A phenylalanine followed by two aspartates marks one end of a binding site on YabP, a sporulation protein from Oscillospiraceae. From there, two strands present methionine, isoleucine and exposed backbone, leading to a valine in a loop at the other end. A helical minibinder of 93 residues was varied against this surface. All structures and effects on binding are a prediction model's estimates, presumably sensible but never measured.

Target sequence: MGTEHSAILENRERLQLSGVTAIDSFDDRAVVLYTNCGQLTILGRQLHMQQISVETGDVIVEGEVQAMRYSDRSRTAPDGLLGRLLR

Starting binder: SPKEEVKKLIEEMKKELKEIEKKVKESEEKESAGLVGVIDEELQEVHDKAMKALNILLAMKKSAEELEKELVKIMNHFAELKRRVRAIRAAAQ

The two are predicted to dock like this:
Amino acid sequence: MGTEHSAILENRERLQLSGVTAIDSFDDRAVVLYTNCGQLTILGRQLHMQQISVETGDVIVEGEVQAMRYSDRSRTAPDGLLGRLLR
Amino acid sequence: SPKEEVKKLIEEMKKELKEIEKKVKESEEKESAGLVGVIDEELQEVHDKAMKALNILLAMKKSAEELEKELVKIMNHFAELKRRVRAIRAAAQ
């Protein structure tokens, strides 16, 4: 029973996430998703989905990771500064 | 059912991406940004469907291996097309 979240970043190229509960947006420059520990924003280049396992909320993102930021934002607030940046 | 809704979204997105791919290829070959606005709108629609489908699966919290693999392929195809459109736009400036 997963109430945990982990983020393991290797070589700024492979990000392995657990405890993902929802996803707000995804493209090759940005990923916004929700975890058991809050909203996580990932900025980068050539980001792509390698794997998702929805039963456990495991997600593997690959590419060049440039920034990662957590916030306590609710799942229903994707339209702030970040929404404008993902245009 | 939730799985049937996801299957429907996946089939729609597959068809839409195939048509978008044609427009991107044409734009690359002509070195023209005339279709970029239409392509951007169509890609946004695919993105919204993909997020909806993925969130349906996440809310189910049940194994859905085939649908997961399909969605991964769709999301990566979407990301590739976004990158190619950015290159077309940059070349037109």

The binder's second helix laid His47, Met51, Leu54, Asn55 and Leu58 along the target's strand from Ala22 to Phe26. Its third helix ran from the target's Val54, past Ile52 and Met49, to Asp27 and Asp28. Each variant was made from, and compared with, the best design so far, called the baseline.

With lysine in place of the binder's Glu21, computed binding went down. Neither side chain held a contact from this position in the first helix. Elsewhere, Met51 drew away from the target's Phe26 and Lys82 lost its packing against Asp27, but the contacts did not explain how the charge reversal acted.

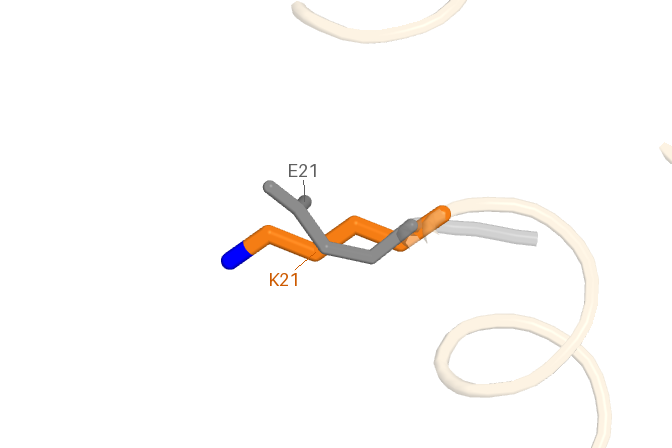
Lysine (orange) in place of binder Glu21 (gray), with no target residue, otherwise blue, near enough to draw. Here and below, any dashes link polar atoms that lie close in one sampled model; the text goes by what most predictions agree on, which may be fewer bonds.

Leucine in place of Val72, together with tryptophan in place of Arg86, was predicted to be deleterious. In the third helix, the leucine kept the target's Met49 and exchanged Gln51 for Gln50 and Ile52. Tryptophan stayed against the target's Arg29 but could not reproduce arginine's salt bridges to Asp27 and Asp28, and the binder's Lys82 lost its own bridge too. Leaving those carboxylates unpaired was a plausible cost, although neither mutation was tested alone.

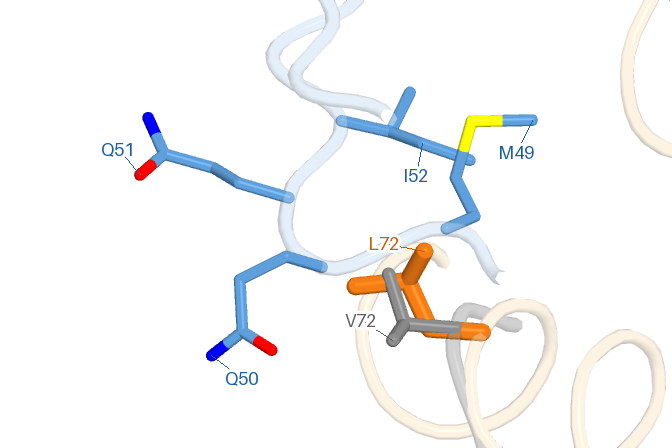
Leucine in place of binder Val72, beside target Met49, Gln50, Gln51 and Ile52.

A variant with glutamate in place of Leu58 and arginine in place of Glu68 was predicted to bind far more weakly. Leu58 had covered the target's Ala22, Ile23 and Val54, while Glu68 had hydrogen-bonded to the backbone of that valine. No reliable complex emerged, so the penalty for putting a charge against this nonpolar patch could only be inferred.

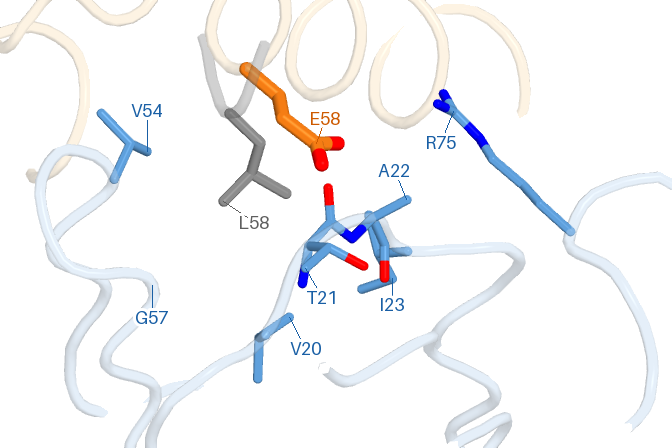
Glutamate in place of binder Leu58, overlaid on the baseline pose near target Ala22, Ile23 and Val54.

Serine in place of Ala33 was strongly disfavored by the calculation. This binder loop residue had made no lasting contact with the target, yet the variant could not be placed with confidence. The contacts offered no explanation.

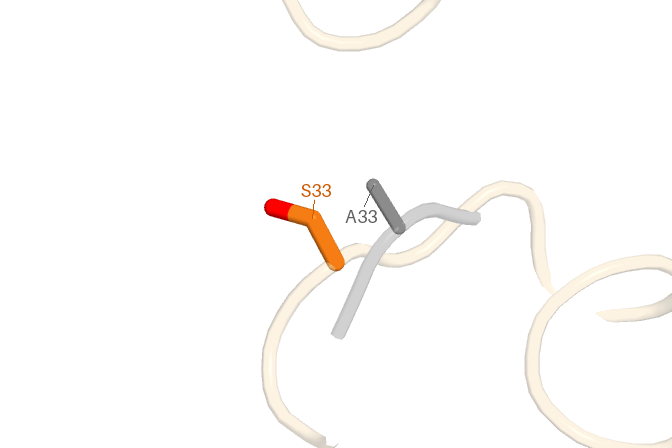
Serine in place of binder Ala33, with no target residue within drawing range.

With tyrosine in place of Asn55 and glycine in place of Ala79, computed binding fell steeply. Asn55 had lain against the target's Ala22 and hydrogen-bonded to the Ile23 backbone, and Ala79 had touched the target's Asp28. The new binding mode was uncertain. A bulky ring may have fitted poorly where the amide had been, or glycine may have loosened the third helix.

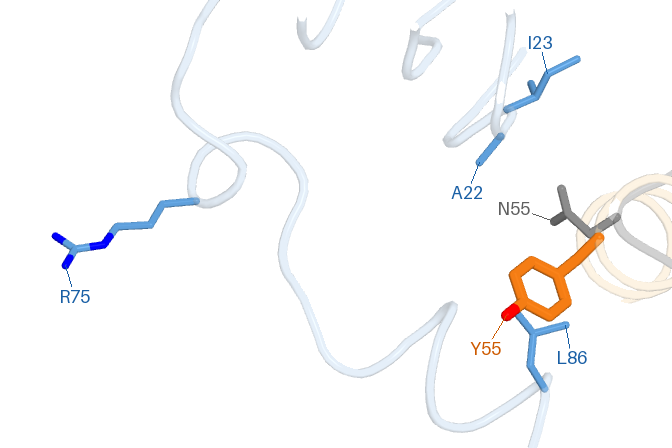
Tyrosine in place of binder Asn55, near target Ala22, Ile23, Arg75 and Leu86.

Isoleucine in place of Leu54, combined with serine in place of Asn76, was predicted to be neutral and was not kept. Isoleucine retained the target's Ile23 and traded Ile52 for Met49. The shorter serine gave up asparagine's packing and backbone hydrogen bond with that methionine. Either both changes were tolerated or one offset the other.

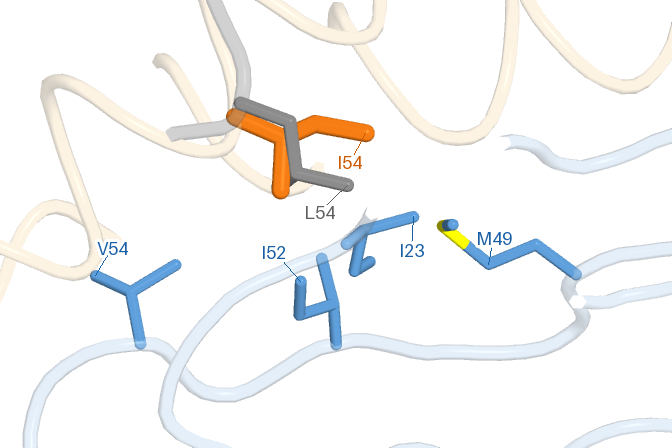
Isoleucine in place of binder Leu54, among target Ile23, Met49, Ile52 and Val54.

Leucine in place of Glu68 was computed to be highly unfavorable. From the third helix it still reached the target's Ile52 and Val54, but the contact with Ser53 and the hydrogen bond to the valine's backbone disappeared. The binder's Leu57 also parted from that valine. Nonpolar contact apparently could not replace a polar anchor to the main chain.

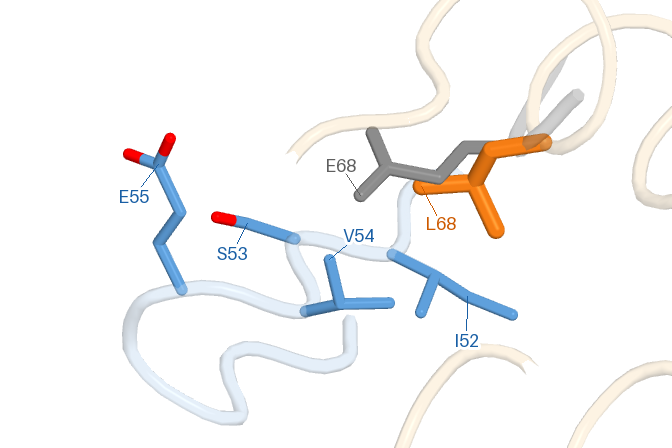
Leucine in place of binder Glu68, beside target Ile52, Ser53, Val54 and Glu55.

With tyrosine in place of Phe78 and methionine in place of Arg83, computed binding went up, and this variant became the baseline. Both positions lay in the third helix. Tyrosine rested against the target's Asp27 as phenylalanine had, while methionine kept the contact with Asp28 and added Gln46. A hydroxyl could suit the acidic surroundings, and a flexible thioether could improve packing, but their contributions were not separated.

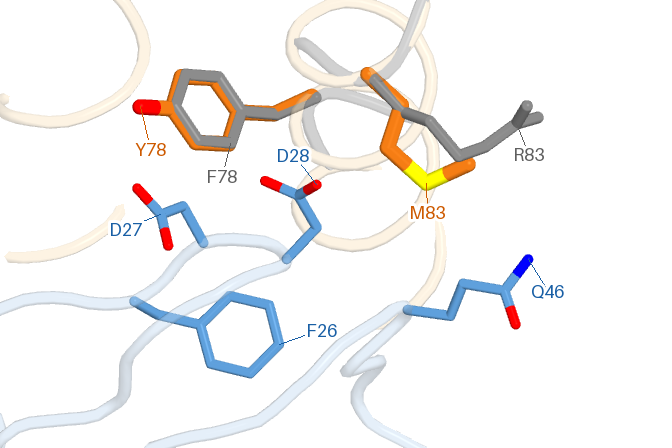
Tyrosine in place of binder Phe78 and methionine in place of Arg83, near target Phe26, Asp27, Asp28 and Gln46.

Arginine in place of Glu68, now on its own, was predicted to be severely deleterious. It hydrogen-bonded to the backbone of the target's Ile52 but abandoned Ser53 and Val54, and the binder's Leu57 again lost that valine. As with leucine, the result suggested that the particular bond made by glutamate mattered, since a bond to nearby backbone did not make up for it.

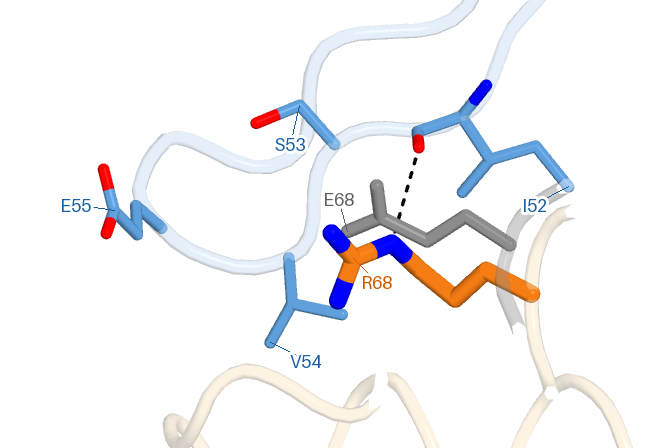
Arginine in place of binder Glu68, alongside target Ile52 through Glu55.

Tyrosine in place of Leu57, paired with arginine in place of Ser63, lowered computed binding sharply. Leu57 had leaned on the target's Val54 from the second helix, whereas Ser63, in the following loop, had only grazed the target's Glu55. The variant found no dependable orientation. The larger ring may have crowded the valine, though the loop mutation could also have been responsible.

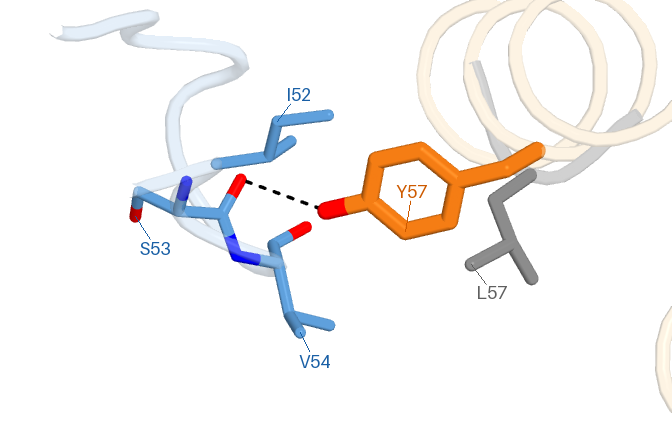
Tyrosine in place of binder Leu57, near target Ile52, Ser53 and Val54.

A variant carrying methionine in place of Lys61 and aspartate in place of Arg86 was predicted to bind much more weakly. The loop lysine had been at the fringe of the target's Val54 and Glu55, while Arg86 had formed a salt bridge with the target's Asp28. The new complex was poorly defined, but replacing that bridge with a like charge was a reasonable suspect.

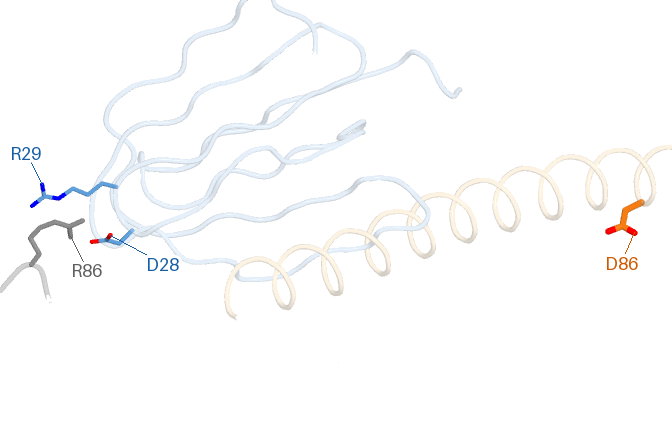
Aspartate in place of binder Arg86, overlaid on the baseline pose beside target Asp28 and Arg29.

Alanine in place of Leu58 and asparagine in place of Tyr78 were together heavily disfavored by the calculation. In the baseline, the leucine had met the target's Ala22 and Val54, and the tyrosine its Asp27. Shrinking both presumably removed packing at opposite ends of the interface, although the variant's placement was too uncertain to show it.

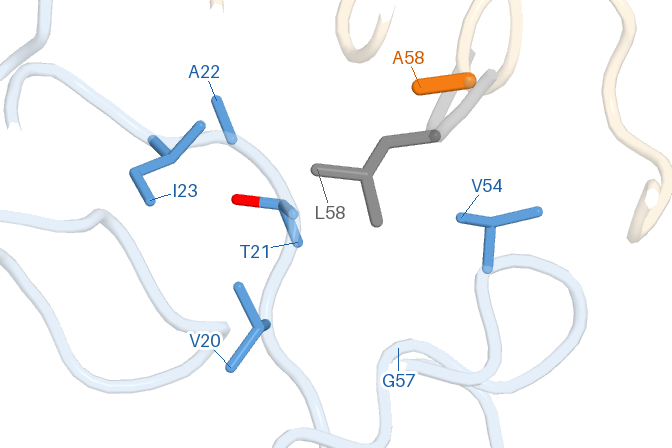
Alanine in place of binder Leu58, superimposed on the baseline pose near target Thr21, Ala22, Ile23 and Val54.

Valine in place of Ile74 left computed binding essentially unchanged, and the baseline stood. Neither residue engaged the target steadily from this third-helix position. The binder's Val72 picked up a contact with the target's Ile52, without evident benefit.

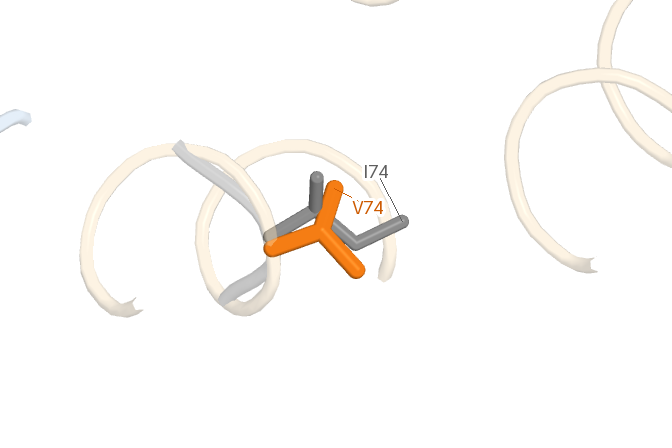
Valine in place of binder Ile74, with no target residue close enough to appear.

Arginine in place of Lys61 was computed to be very unfavorable. Lysine had only brushed the target's Val54 and Glu55, and arginine preserved its charge, yet the binder no longer had a well-defined position. Such marginal contacts did not account for so large an effect.

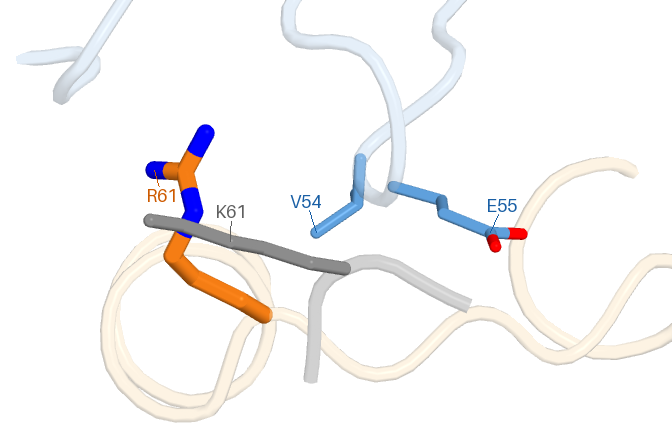
Arginine in place of binder Lys61, near target Val54 and Glu55.

With glutamate in place of Lys61, the binder was predicted to bind more weakly. Glutamate kept a glancing contact with the target's Glu55 and none with Val54. Repulsion between carboxylates may have contributed, but arginine had fared worse still, so charge alone could not describe this position.

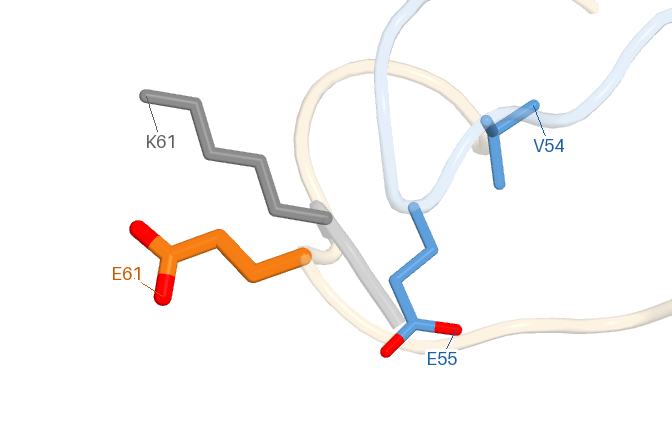
Glutamate in place of binder Lys61, near target Val54 and Glu55.

Lysine in place of Leu54 and glutamine in place of Leu58 sent computed binding far down. The first leucine had nestled against the target's Ile23 and Ile52, the second against Ala22 and Val54. No trustworthy arrangement was obtained. Charged and polar groups would probably have to shed water against these aliphatic side chains with little compensation.

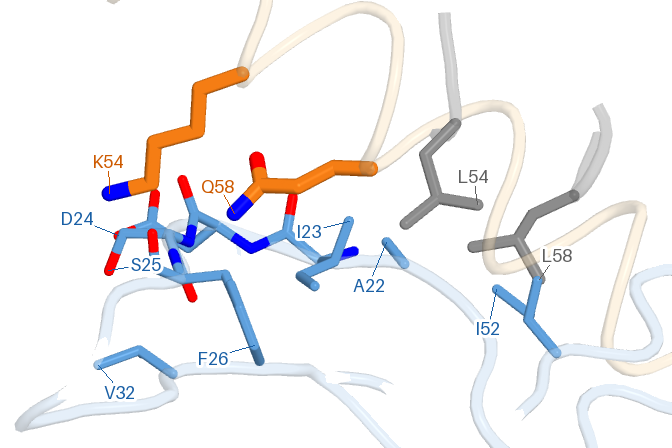
Lysine in place of binder Leu54 and glutamine in place of Leu58, overlaid on the baseline pose near target Ala22, Ile23 and Ile52.

Glycine in place of Lys61, with arginine in place of Lys82, was predicted to be beneficial, and both mutations entered the baseline. Glycine remained at the margin of the target's Val54 and Glu55. Where Lys82 had merely rested against the target's Asp27 in the preceding baseline, arginine formed a salt bridge, and Tyr78 gained a hydrogen bond to the same aspartate. Better pairing of this carboxylate was a plausible explanation, though glycine might also have eased the loop's conformation.

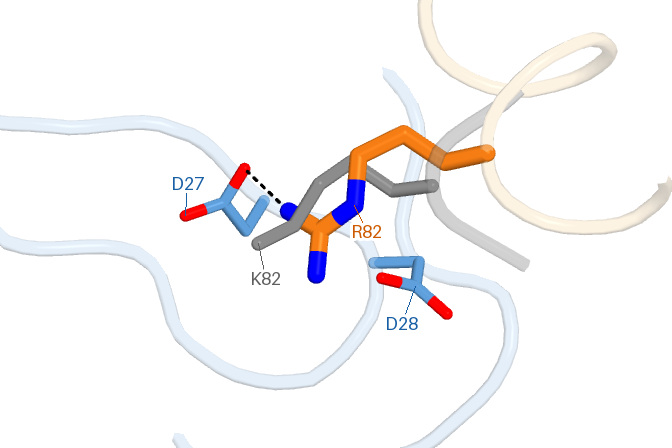
Arginine in place of binder Lys82, beside target Asp27 and Asp28.

Valine in place of Leu54 was favored by the calculation and carried forward. The smaller side chain kept both Ile23 and Ile52 of the target. The binder's Val72 and Met75 now also reached Ile52, and Asn76 settled against the target's Met49. In exchange, Leu58 lost the target's Ile23, Glu68 its Ile52, and Tyr78 the hydrogen bond to Asp27. Trimming the side chain may have let the third helix fit more snugly.

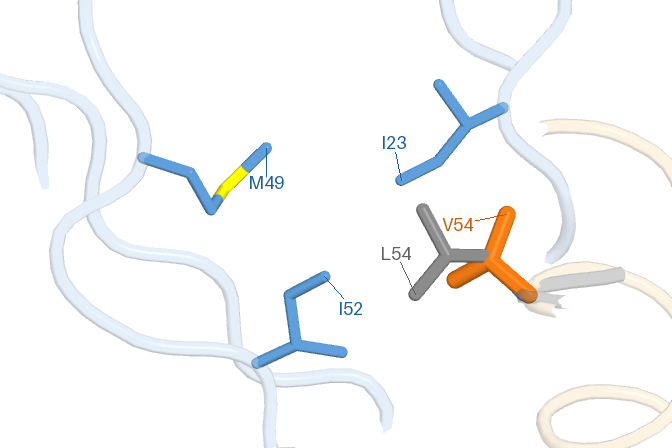
Valine in place of binder Leu54, among target Ile23, Met49 and Ile52.

Arginine in place of Lys62, along with alanine in place of Asn76, was computed to be unfavorable and was set aside. The loop arginine skimmed the target's Val54 and Glu55 just as lysine had. Alanine lost asparagine's contacts with the target's His48 and Met49, including the backbone hydrogen bond, and the binder's Val54, Val72 and Met75 all withdrew from Ile52. These losses pointed toward position 76, but only tentatively, since the earlier variant with serine there had lost the same bond without a net penalty.

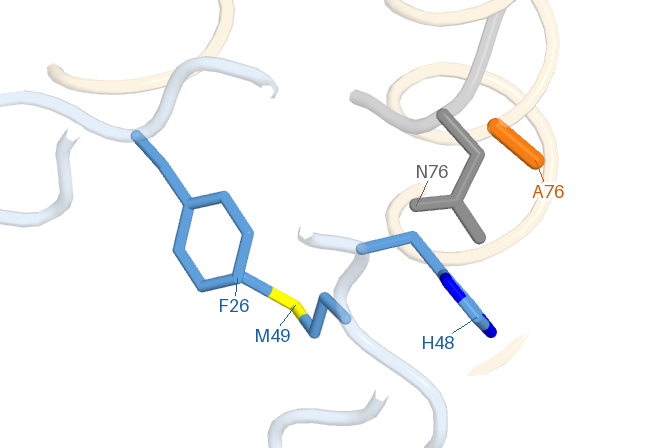
Alanine in place of binder Asn76, near target Phe26, His48 and Met49.

The best design overall therefore carried Val54, Gly61, Tyr78, Arg82 and Met83. It was predicted to bind far more tightly than the starting binder, and its interface was modelled with confidence.

Final binder: SPKEEVKKLIEEMKKELKEIEKKVKESEEKESAGLVGVIDEELQEVHDKAMKAVNILLAMGKSAEELEKELVKIMNHYAELRMRVRAIRAAAQ

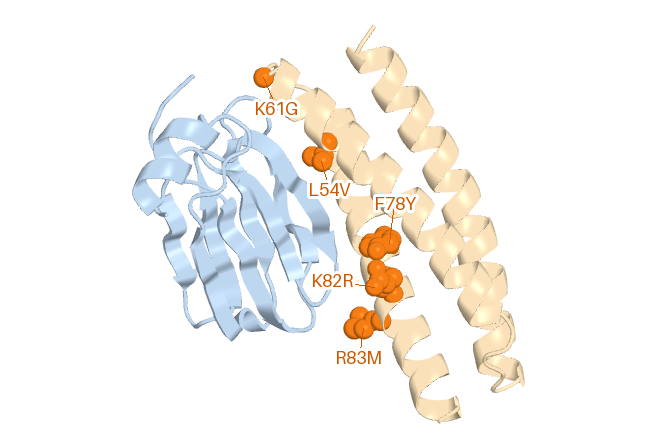
The final complex, with the target pale blue, the binder pale orange and side chains that differ from the start as orange spheres.

Against this target, the predictions favored a nonpolar center held in register by hydrogen bonds to backbone. The binder's Met51, Val54, Leu57, Leu58, Val72 and Met75 covered the surface around the target's Ala22, Ile23, Phe26, Met49, Ile52 and Val54. Valine was preferred to leucine at binder position 54, and every variant that replaced Leu57 or Leu58 fared much worse, though always with a second mutation. Among the binder's polar anchors, Glu68 had the clearest support, since neither leucine nor arginine could stand in for it. His47, Asn55 and Asn76 also bonded to target backbone, but their individual worth was not isolated.

At the acidic end, the calculations favored a binder with arginines at 82 and 86 facing the target's Asp27 and Asp28, flanked by tyrosine at 78 and methionine at 83. They disfavored variants that removed Arg86, put polar or charged groups into the aliphatic patch, or introduced tyrosine at 55 or 57. They also counselled care away from the main contacts, where even conservative mutations at binder loop positions 33 and 61 sharply reduced predicted binding.